Engineer: The target is effector protein NopP, from Hyphomicrobiales.

Target sequence: MYGRIDSSSDFHYTQSASKQMDAETQEFADTFARMHLDRSNGGSSSAARYTLDHEPPVVPIDLETFRREIRKFHGKEITDIANNPQEYSDFVSAKARRTADVAQQYGIRRDSENARYFSYQLGNQCVGLMRTEGGFSMEEEFESKSWRDQFPGHQEITSTVDLQVAHPLVENAGDILLEHQLRRDGERPLLNWRAENPEAKARAAMMGFVEVDDCDMVLDPKQHPDKWTQTSAAEWRRKDKPPLYLRKFEDAETAQCSTSCSYETYEDDFM

Starting minibinder: MSSIKKAAKVLKQAIEIVLAEADDMTLEQLTDYYYLFEDFYNKIFNIHPYGPEEEEDKEIAERLIEELREIIGL

Co-folded model of the target and the binder:
């Protein structure tokens, strides 16, 4: 009955059942991807179908693409959500308002020639955007020295996240974008985030960032084992999140190409 | 996250894709997807034990599958 191994920590989820469920999930995703590929009668566009991937569907984009997509994050869809709390809830509409404000205030602005841009895609829709800058020396850039005690053994920020927006109806988009940046920075990432207001500071703190200077917050994922874990290959991942993602499969010939792949990806991806 | 939550998330995403593209599919294609989704739903929630923390995931998946079932008339 339910009481057989109920005292075990794995009552709902045994090691053997966990591996079986993961295998069944992989089989499902493979079958779904194949059926979607077979459904396409276009022939030449069969490579634009979905595949299952252990990486989040986050792709680098160029500045021109970023500027087109960021405008959508303060466009009609988002502002309609922000202006209709009776349809969406006070919470969701407030998220939408914050998204629109951030996108409008910071979306066109560029702080560095070395800025990089990323899109989180769900189906054929960009549902999150992130702009990052390179790293810097904390000794050279922070006026406060509190970081020495908070991050012993560190000298360098590896990347700065200077903008992140997410669709208000999509869960975890911010965390997925951060995961991508942590993995991109390698084994010992140290992220900076500039949080100019108390709400931004609170949101960054929920993700594990700690204030080190007036507007500067820092994330060391090793300090937050409840939120971040490192695989045996030294890759950072969100703790307790699915390792499997549906990803739009780009044209095989153009997987790393910029403009046409980005356009096809957005139109063919739903969700 | 438990394997059940991971599986439910993958199922939910797949159903949402099909629902969004339903107008571009034949009834036979939609029916094939429905049975794939129903089979995986049963593997997640009706074959393995799950706890209260997965109850919302189950309800969401049920609602999405029912929406697809209504479209195809089953």
């Amino acid at each position: 009955m339910y009481g057989r191994i109920d005292s075990s920590s794995d009552f709902h989820y045994t090691q053997s059942a966990s591996k079986q469920m993961d295998a069944e999930t992989q089989e499902f995703a493979d079958t779904f991807a194949r059926m979607h590929l077979d459904r396409s009668n276009g022939g030449s566009s069969s490579a634009a179908r979905y595949t299952l991937d252990h990486e989040p569907p986050v792709v680098p984009i160029d500045l021109e693409t970023f500027r087109r997509e960021i405008r959508k994050f303060h466009g009609k869809e988002i502002t309609d959500i922000a202006n209709n709390p009776q349809e969406y809830s006070d919470f969701v509409s407030a998220k939408a308002r914050r998204t629109a404000d951030v996108a409008q205030q910071y979306g066109i602005r560029r702080d560095s020639e070395n800025a990089r841009y990323f899109s989180y895609q769900l189906g054929n829709q960009c549902v999150g955007l992130m702009r990052t800058e390179g790293g810097f020396s904390m000794e050279e850039e922070f006026e406060s020295k509190s970081w020495r005690d908070q991050f012993p053994g560190h000298q360098e920020i590896t990347s700065t996240v200077d903008l992140q927006v997410a669709h208000p109806l999509v869960e975890n988009a911010g965390d997925i974008l951060l995961e991508h940046q942590l993995r991109r920075d390698g084994e010992r990432p140290l992220l900076n985030w500039r949080a100019e207001n108390p709400e931004a500071k609170a949101r960054a703190a929920m993700m594990g960032f700690v204030e080190v200077d007036d507007c500067d917050m820092v994330l060391d994922p090793k300090q937050h084992p409840d939120k971040w874990t490192q695989t045996s290959a030294a890759e950072w991942r969100r703790k307790d999140k699915p390792p499997l993602y549906l990803r739009k499969f780009e044209d095989a010939e153009t997987a790393q190409c910029s403009t046409s792949c980005s356009y096809e990806t957005y139109e063919d991806d739903f969700m | 996250m438990s394997s059940i939550k991971k599986a439910a998330k993958v199922l939910k995403q797949a159903i949402e894709i099909v629902l969004a593209e339903a107008d571009d599919m034949t009834l036979e294609q939609l029916t094939d997807y429905y049975y794939l989704f129903e089979d995986f739903y049963n593997k997640i929630f009706n074959i393995h034990p799950y706890g209260p923390e997965e109850e919302e995931d189950k309800e969401i998946a049920e609602r999405l599958i029912e929406e697809l079932r209504e479209i195809i008339g089953l």

Analyst: Every structure and binding change here is computed, reflecting how a model judges each variant's interface, and none is measured.

Engineer: The first trial changes the binder's I to V at position 4, A to Y at 14 and K to L at 43. What happens?

Analyst: Predicted affinity is far lower. None of these helical positions holds steady contact with the target in the parent, and the variant cannot be placed reliably. No single mutation can be blamed.

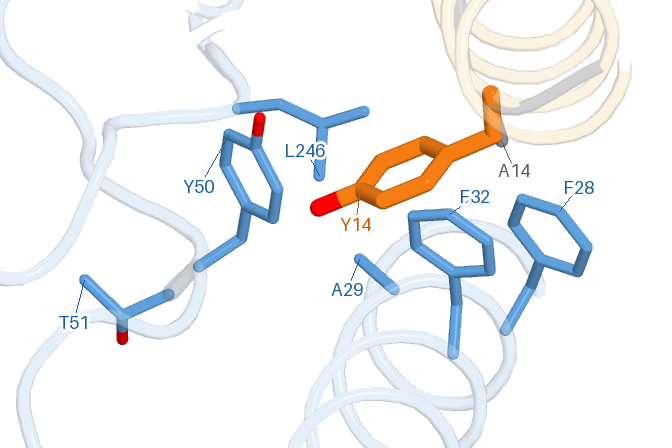
A to Y at position 14, overlaid on the parent's pose near target F28, F32 and L246, with the old side chain gray, the new one orange and target residues blue. These views use one predicted model apiece and draw its polar contacts as dashes; some don't hold up in repeat predictions, and the text doesn't count them.

Engineer: What about I to V at position 72?

Analyst: It ranks about level, so the parent stays. This third-helix position makes no lasting contact with either side chain. The binder shifts, with its I44 reaching target F28 and its K12 and Y35 hydrogen-bonding to target backbone, but without predicted benefit.

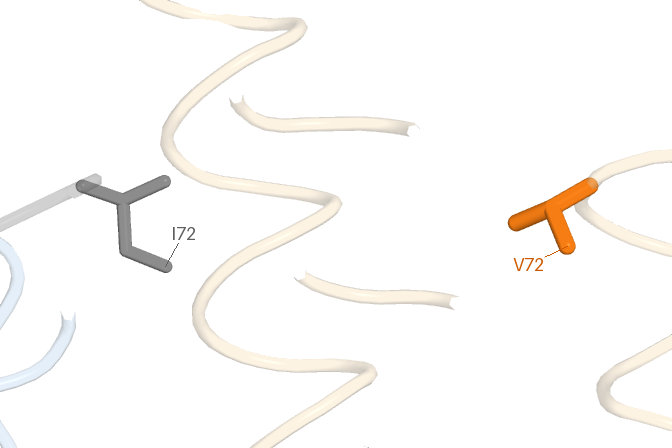
I to V at position 72, with the old binder overlaid on the new pose and no target residue near enough to draw.

Engineer: And A to H at position 14?

Analyst: That is a poorer predicted binder. The first-helix alanine has no stable partner, and with histidine the docking is uncertain. A larger ring may be hard to accommodate, though no contacts show it.

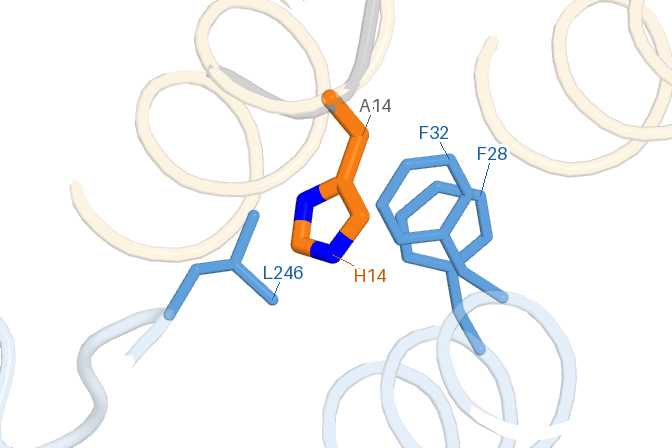
A to H at position 14, overlaid on the parent's pose beside target F28, F32 and L246.

Engineer: Q to M at position 29, in the second helix?

Analyst: It ranks lower. A polar amide gives way to a greasy chain, but glutamine has no steady contact to lose and the variant has no dependable pose, leaving the cause open.

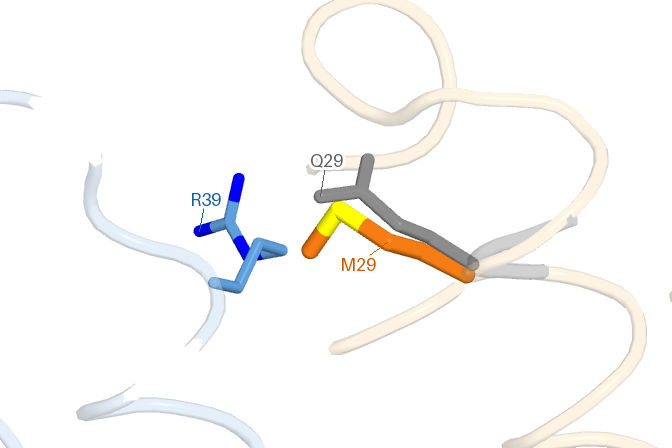
Q to M at position 29, overlaid on the parent's pose near target R39.

Engineer: How about V to I at position 10, Q to E at 13 and E to D at 54?

Analyst: Together they are predicted to diminish binding sharply. The first two lie in the first helix and the other in the third, none with a consistent target partner. The model cannot settle on a complex, and their effects are inseparable.

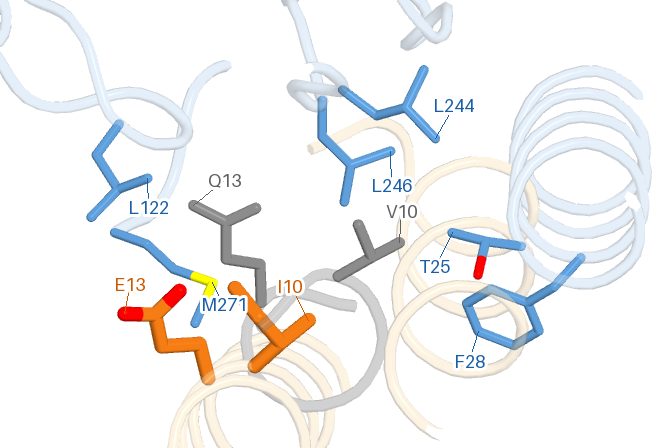
V to I at position 10 and Q to E at 13, overlaid on the parent's pose near target F28, L122, L244 and L246.

Engineer: V to L at position 10, alone?

Analyst: Predicted affinity is much lower. Leucine is also hydrophobic, but longer and differently branched, so shape may matter. That is only an inference, since valine has no firm contact in this parent and the variant's placement is unreliable.

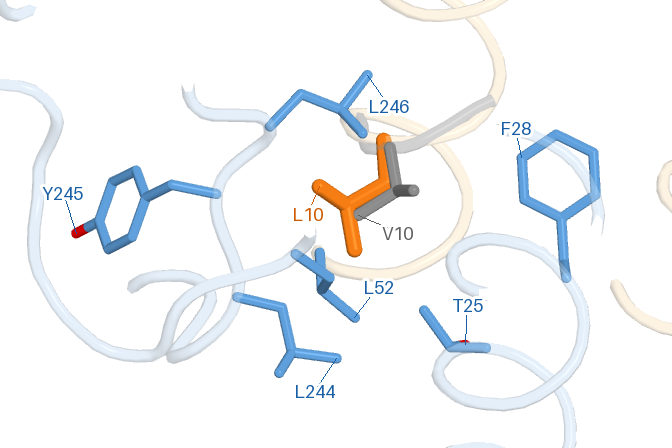
V to L at position 10, overlaid on the parent's pose among target T25, F28, L52, L244 and L246.

Engineer: What does M to R at position 25 do?

Analyst: It ranks far lower. The mutation puts a positive charge in the loop after the first helix, where methionine has no regular partner. No trustworthy pose emerges to explain the drop.

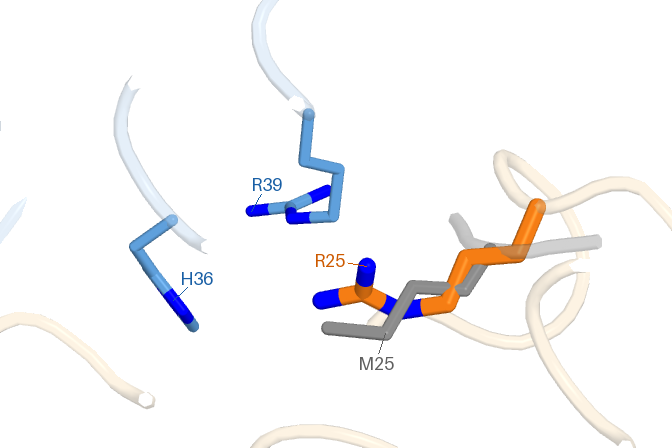
M to R at position 25, overlaid on the parent's pose near target H36 and R39.

Engineer: F to V at position 37?

Analyst: Predicted affinity is essentially unchanged. In a shifted pose, this second-helix valine touches target F28, where phenylalanine had no steady contact. Binder S3 also meets target S18, and binder I4 and I44 meet target M21. These contacts bring no clear advantage, so the starting design remains the parent.

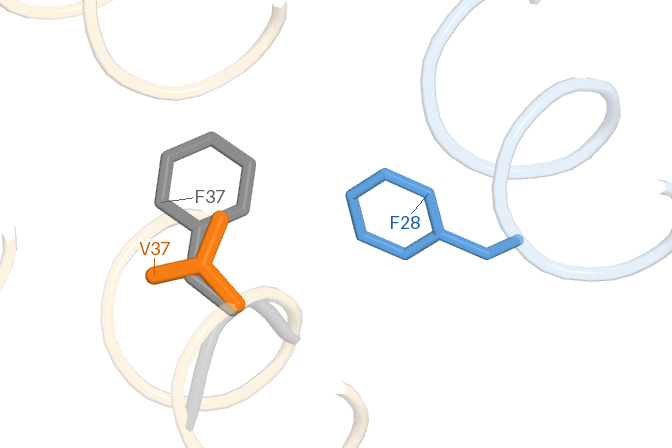
F to V at position 37, with the old binder overlaid on the new pose beside target F28.

Engineer: And M to I at position 1?

Analyst: This is a better predicted binder and becomes the parent. The terminal methionine had no settled partner, whereas isoleucine rests against K241 and P242 in a target loop. The pose moves, bringing binder S3 to target S18, K6 to target L244 and V10 to target L52. The branched side chain may help seat the first helix.

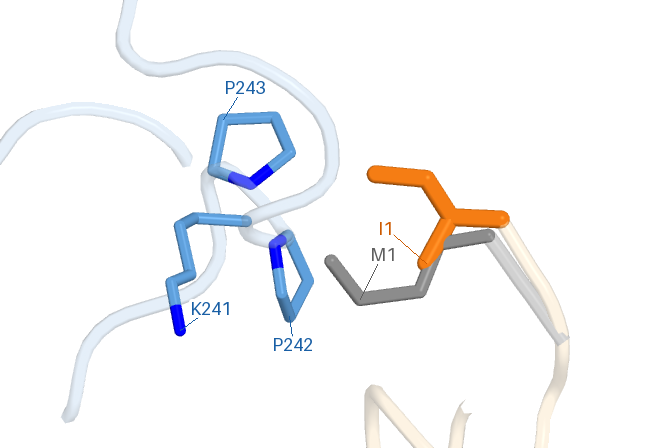
M to I at position 1, with the old binder overlaid on the new pose near target K241, P242 and P243.

Engineer: Next, V to I at position 10, Y to V at 33 and F to M at 40?

Analyst: The variant ranks far lower, with no reliable docking. In the parent, binder V10 nestles among target T25, F28, L52, L244 and L246. Binder Y33 lies against target F32 and M35 and hydrogen-bonds to H36, while binder F40 covers target E24, T25 and F28. Reshaping all three probably disrupts hydrophobic packing, but their shares are unknown.

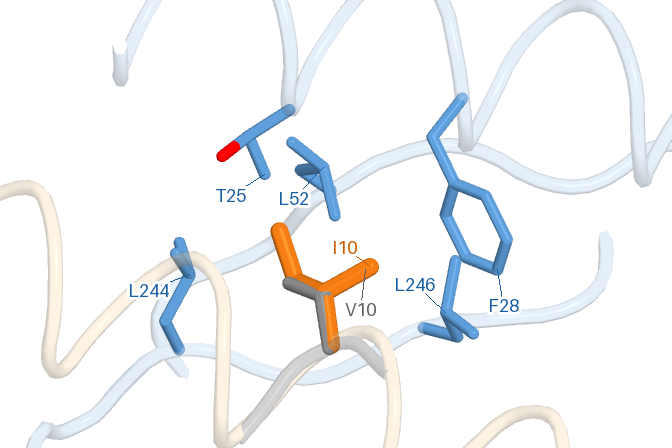
V to I at position 10, overlaid on the parent's pose among target T25, F28, L52, L244 and L246.

Engineer: What about K to F at position 9, Q to E at 29 and Y to F at 33?

Analyst: They are predicted to boost binding greatly, and all three carry forward. Binder K9 sat near the like charge of target R238. Phenylalanine removes that charge, keeps contact with target P242 and Y245, and adds L244. Binder E29 touches target R39 as glutamine did, now with a complementary charge. Binder F33 gives up tyrosine's hydrogen bonds to target H36 but stays against F32, M35 and H36.

Elsewhere, binder Q13 gains a hydrogen bond to target L244's backbone, while binder E21 loses one to target N124's. No mutation can take sole credit.

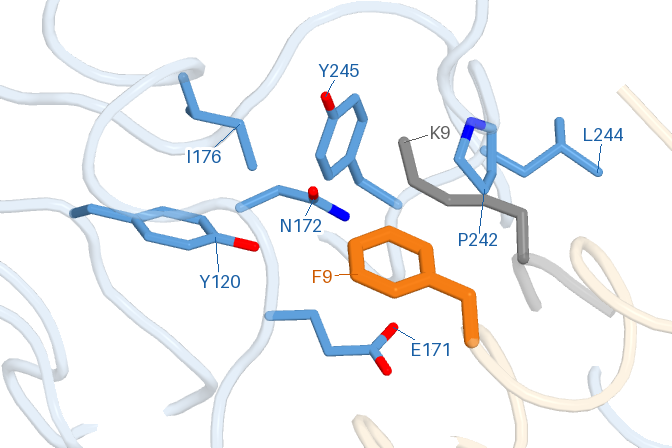
K to F at position 9, near target P242, L244 and Y245.

Engineer: On this parent, A to Y at position 14 by itself?

Analyst: It is a far poorer predicted binder. Alanine sits against target F28 and F32. Tyrosine also reaches target A29 and L246, but the pose shifts: binder K6 leaves target P242, V10 leaves target L52, and Q13 loses its bond to target L244. Bulk probably pushes the helix out of place, which would fit the histidine result too.

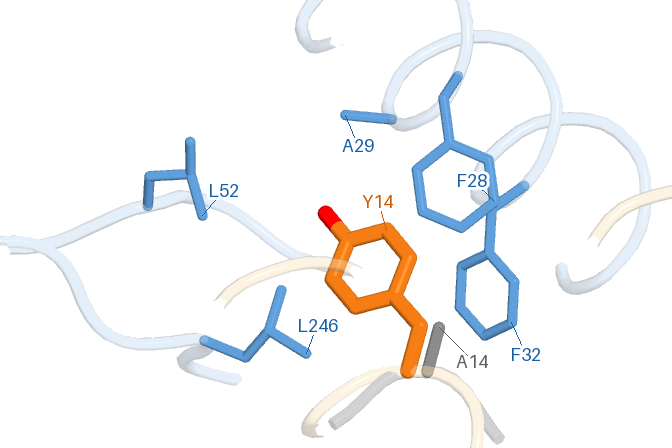
A to Y at position 14, beside target F28, A29, F32 and L246.

Engineer: E to R at position 16?

Analyst: Predicted affinity is much higher, making this the parent. Like glutamate, this first-helix arginine touches target L122 and V170. It adds a salt bridge to target E171 and a hydrogen bond to the backbone of L169. A long, positive side chain appears to suit that acidic loop. Binder I4 also gains contact with target M21, though binder A20 loses target Q125.

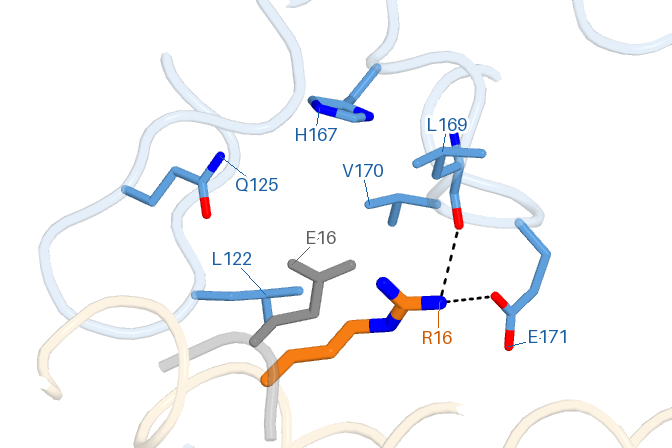
E to R at position 16, near target L122, L169, V170 and E171.

Engineer: And E to R at position 21?

Analyst: That ranks much lower, and the parent stands. At the end of the first helix, glutamate forms a salt bridge with target R39, hydrogen-bonds to H36 and the N124 backbone, and touches S46 and G123. Arginine merely grazes N124. Losing that network and bringing a positive charge toward R39 plausibly explains the fall.

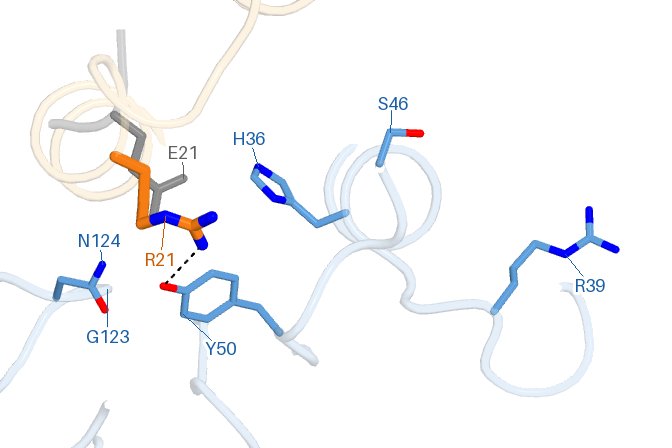
E to R at position 21, near target H36, R39, S46, G123 and N124.

Engineer: Which design is best overall?

Analyst: The one carrying M to I at position 1, K to F at 9, E to R at 16, Q to E at 29 and Y to F at 33. It ranks far above the start, with a confidently predicted interface.

Final sequence: ISSIKKAAFVLKQAIRIVLAEADDMTLEELTDFYYLFEDFYNKIFNIHPYGPEEEEDKEIAERLIEELREIIGL

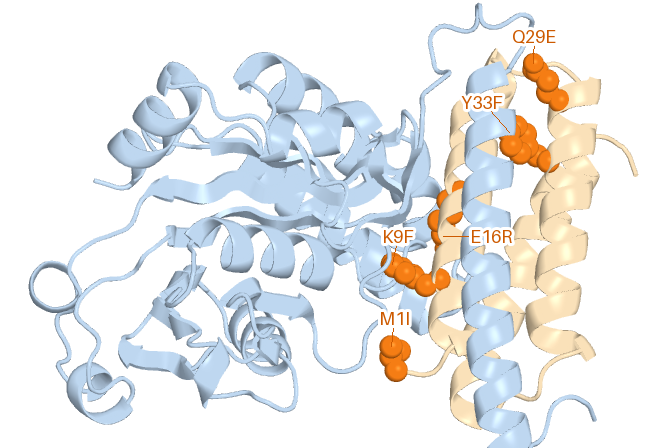
The whole final complex, with the target pale blue, the binder pale orange and side chains that differ from the start as orange spheres.

Engineer: What does this target want from a binder?

Analyst: The predictions favor hydrophobic coverage by the first two helices. Binder V10, A14, I17, F33, L36, F37 and F40 cover the target surface around F28 and F32, while binder I1 and F9 meet the loop around target P242. Binder Q13 supplies hydrogen bonds to the backbone of target L244 and L246.

Charges should match their neighbors: positive at binder position 16 for target E171, and negative at 21 for target R39. Binder F9, E29 and F33 are supported only as a group. The predictions favor keeping valine at binder position 10 and alanine at 14, and avoiding larger side chains there or arginine at 21 and 25.